# A minibinder for a Streptomyces 4'-phosphopantetheinyl transferase superfamily protein

Target sequence: MGIDIEADDGGDEPDPALVERACGPGERAELRDAPDPRRTFLRQWVRKESLVKVGAASLDEPGRTDVPVRGGSPARRCGWWLTDWWAPGAVACVAAREQVPPRTVSVGAHGPFR

Starting binder sequence: GYKAVIDLEKRELTIYRPDGTIEETVPLDELDAEVISNVFKALPSGVPIYVIAPDGSKLDKDDLKIIQAILEVVFEAAESQ

Backbone model:
Amino acid sequence: MGIDIEADDGGDEPDPALVERACGPGERAELRDAPDPRRTFLRQWVRKESLVKVGAASLDEPGRTDVPVRGGSPARRCGWWLTDWWAPGAVACVAAREQVPPRTVSVGAHGPFR
Amino acid sequence: GYKAVIDLEKRELTIYRPDGTIEETVPLDELDAEVISNVFKALPSGVPIYVIAPDGSKLDKDDLKIIQAILEVVFEAAESQ
Repeated sequence: MGIDIEADDGGDEPDPALVERACGPGERAELRDAPDPRRTFLRQWVRKESLVKVGAASLDEPGRTDVPVRGGSPARRCGWWLTDWWAPGAVACVAAREQVPPRTVSVGAHGPFR
Repeated sequence: GYKAVIDLEKRELTIYRPDGTIEETVPLDELDAEVISNVFKALPSGVPIYVIAPDGSKLDKDDLKIIQAILEVVFEAAESQ
């Protein structure tokens, strides 16, 4: 399996030239319609990176791997199961050969006993 | 039930029993894939994971690497059970 996690710290929207190189047709259409294109691009990117880690995609031609987040998770892409999850301030995706059961992951200033 | 707590400030992974007592504490500086795998294979499946970050909402790149490494091993261990 492969996992990618990225900070979601309120950075800038993706450069249009980057979107043209990095995104496939479904991803680009999704970004045009998205209320929050920055976060949507980041969610697409972690899906793509998780597939790169399992050898199902390549960053040489990232637009060939079209992984819109519309439709939710789990999702079947490129022969792999993608499960999206996140923590406050982060987005992530897991690529696995089988569906991964949901697991609670929480981030906070305090532990589970408060 | 059991709980796993990753304290990024203290740099520790702590496993709590259902009654709230500590079963085990492992320093993050000494974690490797085999140690993490053995810890989680000894636990019931689906143990929730809590991450304590003092600023609560911001994670730096080193924090993300720690979380990612732990989750990779935890998901691998769960699949092998």

All structures here are models, and all effects on binding are computed estimates that no experiment has tested.

## The binder's fourth strand and nearby loop

Round 1. What happens when the binder takes Ile52Gly, Ala53Val and Leu71Thr?

Prediction: The combination is computed to be strongly unfavorable. In the starting binder, Ile52 on strand 4 rests against target His110 and Gly111, loop residue Ala53 makes a backbone hydrogen bond with target Gly108, and Leu71 on helix 2 meets target Trp85. The variant has no reliable modeled placement. Losing hydrophobic bulk at 52 and 71 may matter, but the effects cannot be separated.

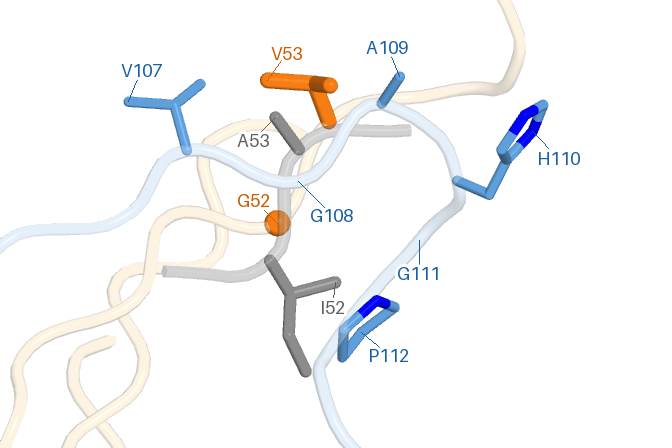
Binder Ala53Val and Ile52Gly beside target Val107 to Pro112, with old side chains gray, new ones orange and target residues blue. Dashes in these pictures mark polar contacts in a single prediction; only those that persist from model to model count as bonds in the text.

Round 2. How do Ser37Lys and Ser57Leu affect the starting binder?

Prediction: They are predicted to be deleterious, and the variant cannot be placed with confidence. Ser37, on helix 1, has no persistent target contact, while loop residue Ser57 only grazes target Pro88 and Gly89. Such sparse contacts do not explain the result.

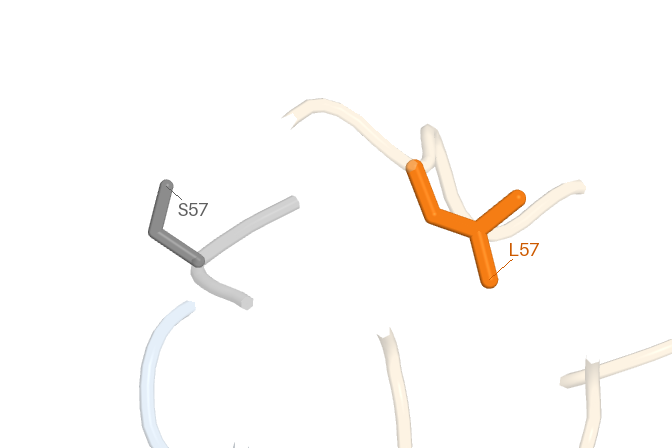
Ser57Leu, overlaid on the earlier design's pose, with no target residue near enough to draw.

## Helix 2 and the target's N-terminus

Round 3. What does Ala53Ser do together with Gln68Phe?

Prediction: This pair is computed to be unfavorable. Binder Gln68, on helix 2, hydrogen-bonds to the backbone of target Ile3 and lies against target Ile5. A phenylalanine side chain cannot make that bond, whereas serine could in principle keep Ala53's backbone bond to target Gly108. With the variant's position uncertain, neither idea can be checked.

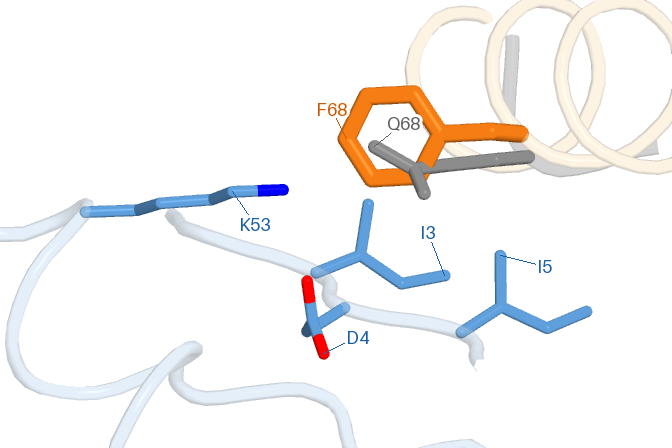
Gln68Phe near target Ile3, Asp4, Ile5 and Lys53.

Round 4. What about Glu76Tyr alone?

Prediction: The substitution is predicted to be deleterious. Glu76 on the binder's helix 2 touches target Met1 and hydrogen-bonds to its backbone. The tyrosine variant finds no dependable pose, which suggests that a bulky ring substitutes poorly for a flexible, polar side chain here.

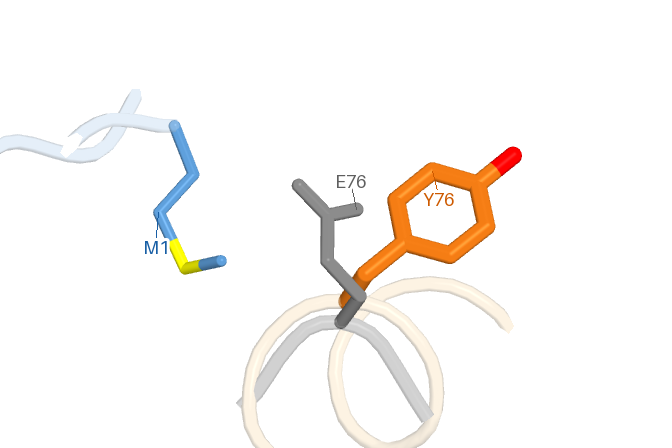
Glu76Tyr beside target Met1.

Round 5. How does the binder respond to Gln68Asp, Phe75Leu and Glu79Ser?

Prediction: Together they are computed to be unfavorable. All three shorten helix 2 side chains that reach the target: Gln68 at Ile3 and Ile5, Phe75 at Met1, Val94, Val100 and Arg103, and Glu79 at Met1. Reduced coverage of this largely nonpolar surface is a plausible cause, though no trustworthy pose shows it.

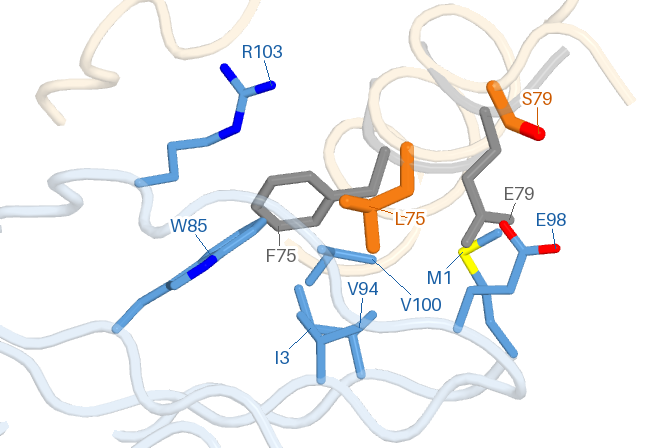
Phe75Leu and Glu79Ser near target Met1, Val94, Val100 and Arg103.

Round 6. What follows from Glu79Leu by itself?

Prediction: It is predicted to be beneficial, making this the best design so far. Where the binder's glutamate touches target Met1, leucine settles against target Ala96 and Val100, and binder Phe75 lets go of Met1. Replacing a charged group with a hydrocarbon probably suits this nonpolar patch.

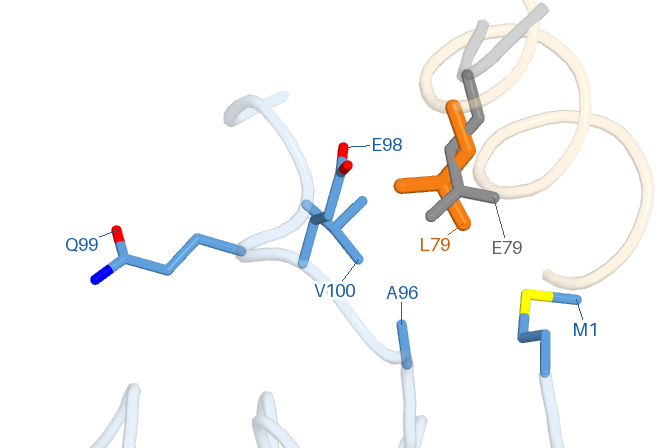
Glu79Leu among target Met1, Ala96, Glu98, Gln99 and Val100.

## The binder's strands and the target's C-terminal stretch

Round 7. What comes of adding Pro48Ile and Ile49Leu?

Prediction: The pair is computed to be favorable and joins Leu79 in the best design so far. On binder strand 4, Pro48 only brushes target Thr104, whereas Ile48 sits against target Ser106. Ile49's backbone bonds to target Thr104 and Ser106 and its contact with Val105 give way to Leu49 touching target Trp85.

Binder Val51 likewise trades its bond to target Ser106 and contact with Val107 for target Trp85 and Ala87, while binder Lys3 leaves target Phe113. The new hydrophobic packing may outweigh the lost strand pairing, but neither substitution can take sole credit.

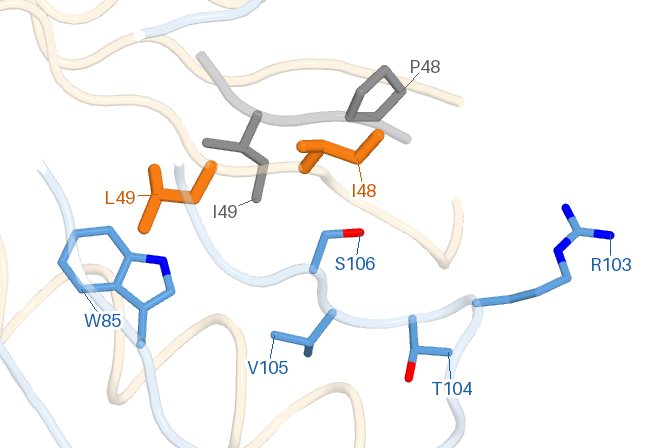
Ile49Leu and Pro48Ile near target Trp85 and Arg103 to Ser106.

Round 8. What is the effect of Lys3Leu with Tyr50Gln?

Prediction: They are predicted to be neutral and are not kept. On binder strand 1, leucine touches target Pro112 just as lysine does. On strand 4, glutamine only skims target Gly111 and Pro112, which Tyr50 lies against. This edge seems tolerant, unless the two effects cancel.

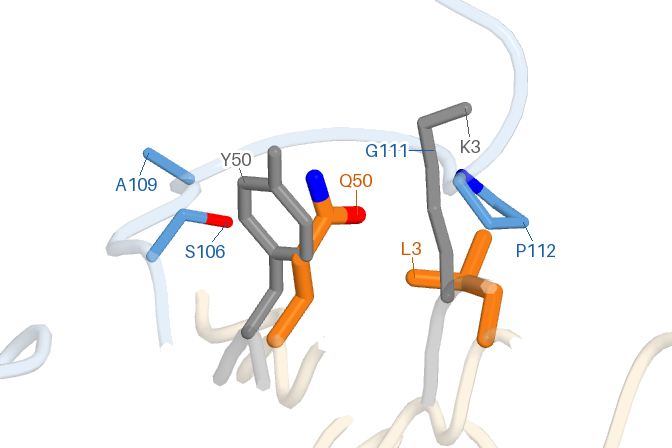
Tyr50Gln and Lys3Leu near target Ser106, Ala109, Gly111 and Pro112.

## Along helix 2

Round 9. How do Glu72Gln and Phe75Tyr fare?

Prediction: The result is computed to be unfavorable. Binder Gln72 keeps glutamate's contacts with target Met1 and Ile3. Tyr75 stays on target Val94 and Val100 but leaves Thr83 and Val105, reaching Met1, Trp85 and Arg103 and hydrogen-bonding to the Pro101 and Arg103 backbones.

The binder shifts. Although it gains contacts at target Gly111 and Phe113, its Ile48 loses target Ser106, and its Leu49 and Val51 lose target Trp85. Satisfying the new hydroxyl may come at the expense of packing elsewhere.

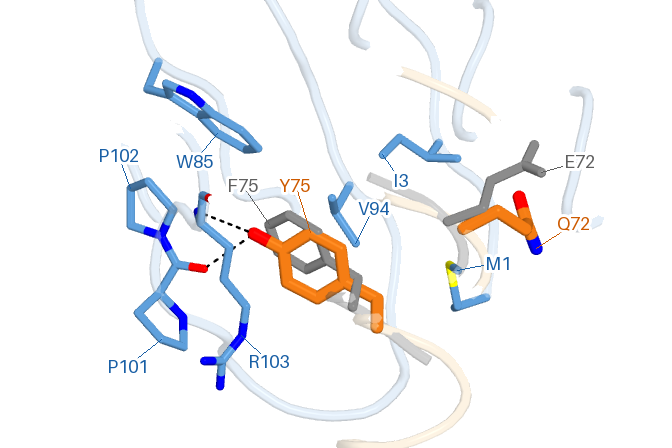
Phe75Tyr and Glu72Gln near target Met1, Ile3, Trp85, Val94, Pro101 and Arg103.

Round 10. What do Leu8Phe and Gln68Lys bring?

Prediction: They are predicted to be beneficial, and both enter the best design so far. Binder loop position 8 has no lasting target contact either way. Like Gln68 at this stage, Lys68 lies along target Ile3 and Ile5, but it also puts a positive charge near target Lys53, which would ordinarily repel. The contacts leave the gain unexplained.

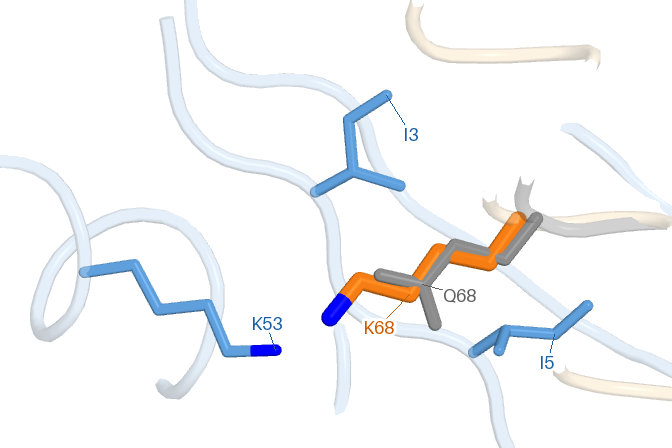
Gln68Lys beside target Ile3, Ile5 and Lys53.

Round 11. What happens with Leu59Lys, Phe75Ala and Leu79Met?

Prediction: The set is computed to be unfavorable. Binder loop position 59 exchanges contact with target Gly89 for a hydrogen bond to the Pro88 backbone, and Met79 keeps target Ala96 and Val100 while swapping Glu98 for Met1. Phe75 covers target Met1, Thr83, Val94, Val100 and Val105, but alanine scarcely reaches Met1 and Val94. That vacated space is the likeliest cost, even though binder Leu71 picks up target Ile3 and Val94.

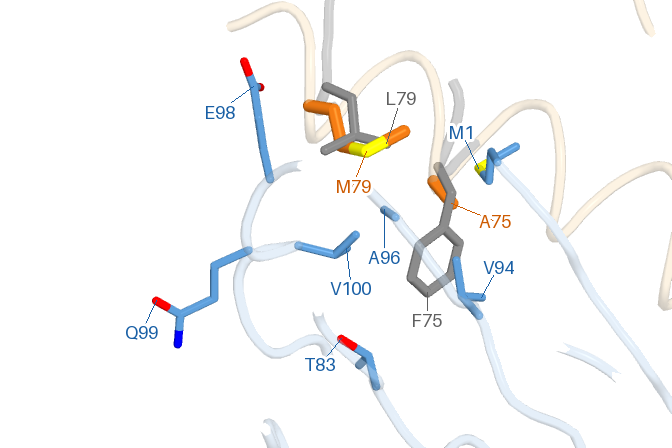
Leu79Met and Phe75Ala near target Met1, Thr83, Val94, Ala96 and Val100.

Round 12. How does the pairing of Leu64Phe and Phe75Trp turn out?

Prediction: It is predicted to be severely deleterious. Binder Leu64 normally fits against target Ile5 and Ala7, and Phe75 occupies the patch around target Val94 and Val100. Enlarging both leaves no credible pose, perhaps because the helix can no longer lie close to the target.

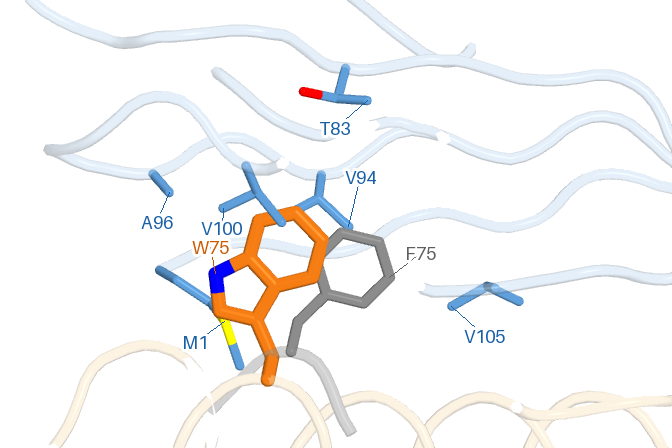
Phe75Trp among target Met1, Thr83, Val94, Ala96, Val100 and Val105.

Round 13. And Leu64Tyr on its own?

Prediction: This is computed to be highly unfavorable. The binder's tyrosine retains target Ile5 and Ala7, adds Ala90 and hydrogen-bonds to the Gly89 backbone, so the contacts do not account for the drop. Together with round 12, it suggests that an aromatic ring fits poorly here.

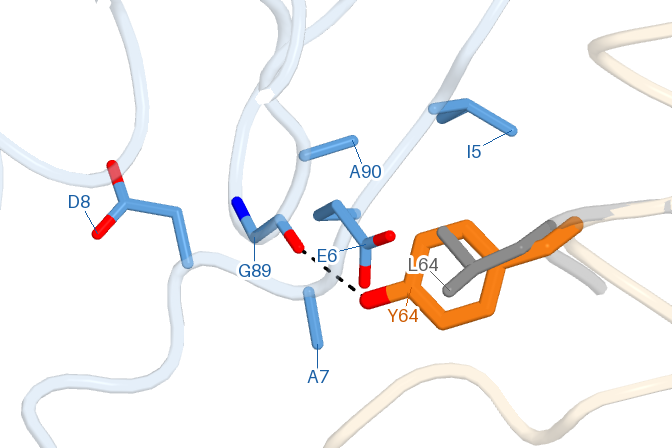
Leu64Tyr near target Ile5, Ala7, Gly89 and Ala90.

Round 14. Where do Lys68Gln, Glu72Asp and Phe75Leu lead?

Prediction: Their joint effect is predicted to be deleterious. Binder Gln68 removes the like-charge pairing and bonds to the target's Ile3 backbone, but the shorter Asp72 loses Ile3, and Leu75 trades target Thr83 and Val105 for Trp85. Strand 4 regains backbone bonds to target Thr104, Ser106 and Gly108 while shedding side-chain packing on Ser106, Trp85 and Ala87. As in round 7, packing appears to count for more than strand pairing.

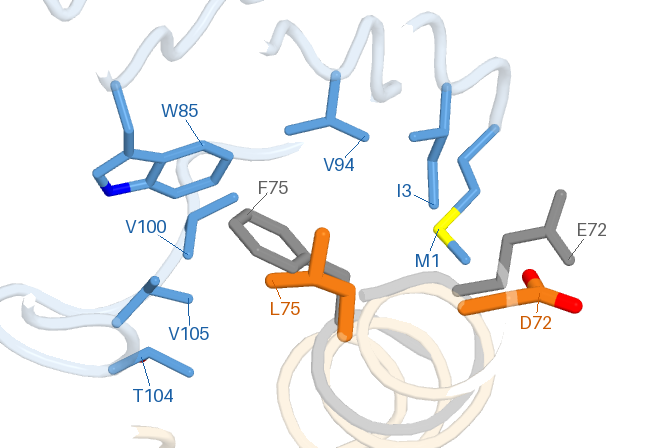
Phe75Leu and Glu72Asp near target Met1, Ile3, Trp85, Val94 and Val100.

Round 15. What changes with Ile48Met and Lys68Arg?

Prediction: These are predicted to be neutral, so the best design so far stands. Binder Met48 touches target Ser106 more lightly than isoleucine does. Arg68 mirrors lysine, lying along target Ile3 and Ile5 near Lys53, so either long, basic side chain seems acceptable.

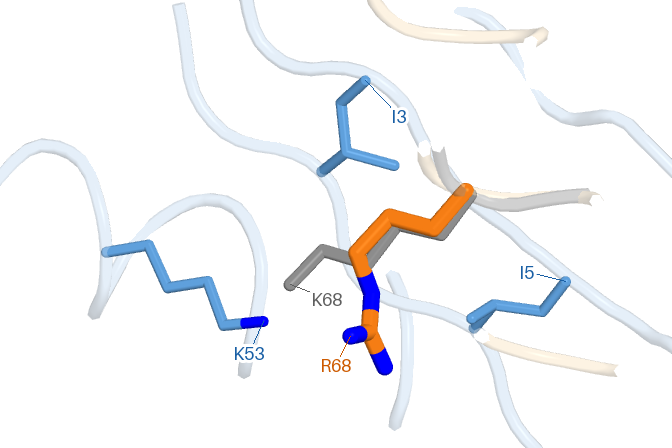
Lys68Arg beside target Ile3, Ile5 and Lys53.

## Around target Trp85 and Pro88

Round 16. What results from Glu9Arg, Leu59Tyr and Ala77Met?

Prediction: The combination is computed to be favorable and becomes the best design so far. Binder positions 9, in a loop, and 77, on helix 2, have no stable target contact before or after. Leu59 touches only target Gly89, but Tyr59 spreads over Pro88, Gly89 and Ala90 and hydrogen-bonds to the Pro88 backbone. Binder Ser57 also meets Pro88. A ring covering this target loop is the most visible explanation, although it is never tested alone.

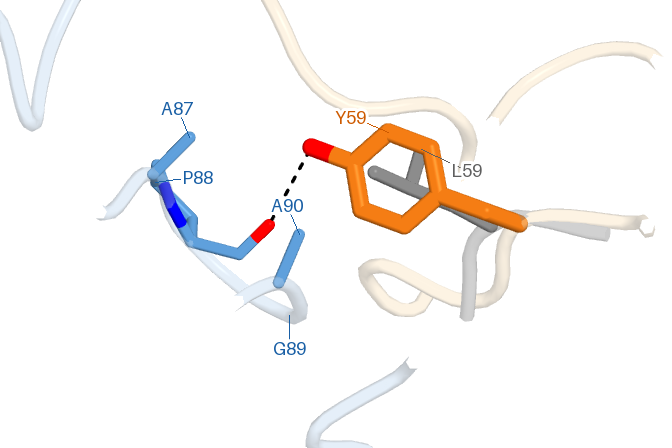
Leu59Tyr against target Ala87, Pro88, Gly89 and Ala90.

Round 17. What do Ile48Ser and Phe75Leu do?

Prediction: They are predicted to be deleterious. Binder Ser48 gives up target Ser106 and hardly reaches Arg103 and Thr104. Leu75 again leaves target Thr83 and Val105, now for Ile3 and Trp85. Among other shifts, binder Leu49 regains a backbone bond to target Thr104, but Val51 loses target Trp85 and Ala87, and Tyr59 stops packing against Pro88. The smaller side chains may let the binder slide from its earlier fit.

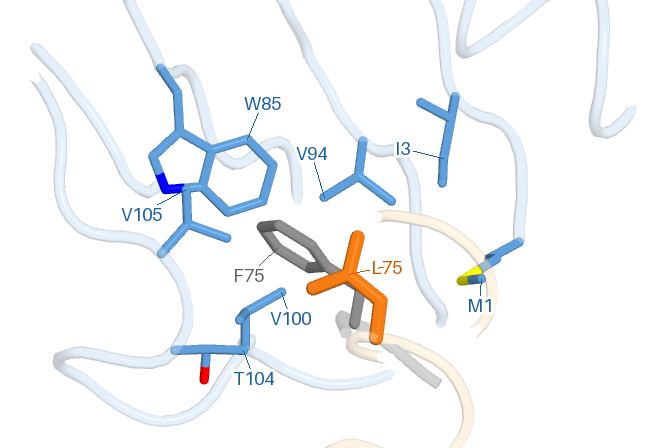
Phe75Leu near target Met1, Ile3, Trp85, Val94 and Val100.

Round 18. How does Leu71Phe play out?

Prediction: It is computed to be strongly unfavorable. Both side chains on binder helix 2 meet target Trp85. With phenylalanine, however, binder Val51, Tyr59 and Lys68 lose their packing on target Ala87, Pro88 and Ile5, respectively, while Leu64 gains target Glu6. The larger ring may act as a wedge.

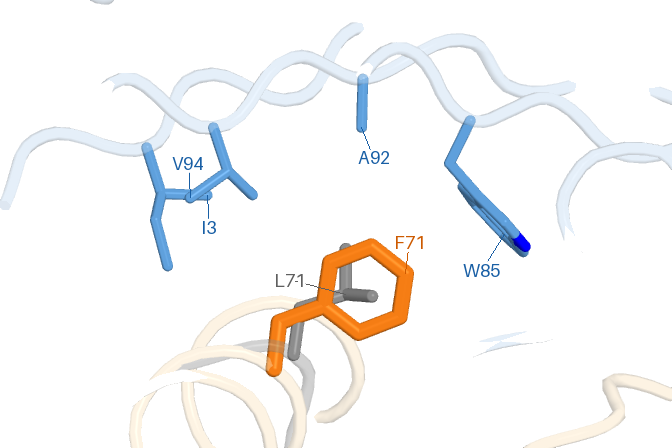
Leu71Phe near target Ile3, Trp85, Ala92 and Val94.

## The complete interface

The best design overall comes from round 16 and carries Leu8Phe, Glu9Arg, Pro48Ile, Ile49Leu, Leu59Tyr, Gln68Lys, Ala77Met and Glu79Leu. It is predicted to be far more favorable than the start, with a confidently modeled interface.

Final binder sequence: GYKAVIDFRKRELTIYRPDGTIEETVPLDELDAEVISNVFKALPSGVILYVIAPDGSKYDKDDLKIIKAILEVVFEMALSQ

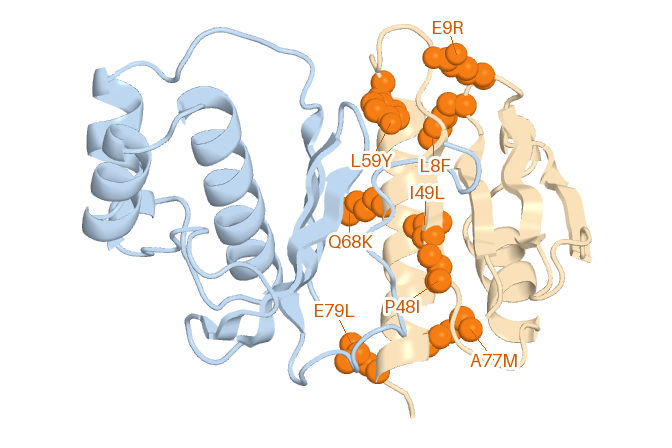
The final complex, with the target pale blue, the binder pale orange and side chains that differ from the start as orange spheres.

What does this target want from a binder?

The predictions favor a helix with closely fitted hydrophobic side chains: Leu64 on target Ile5 and Ala7, Leu71 on target Trp85, Phe75 around target Val94 and Val100, and Leu79 on target Ala96 and Val100. Every variant replacing Phe75 does worse, though each carries other substitutions too. Toward the target's N-terminus, they favor long side chains with charged tips: lysine or arginine at binder position 68, and glutamate at 72 and 76.

Beside the helix, the preferred models place binder Ile48 on target Ser106, Val51 on target Trp85 and Ala87, and Tyr59 across target Pro88 to Ala90. Binder contacts at positions 3 and 50 with target Pro112 look more forgiving.

The predictions argue against aromatic rings at binder positions 64 and 71, tyrosine at 76, and probably small side chains at 48 and 75. They also discourage gaining hydrogen bonds at the cost of hydrophobic packing.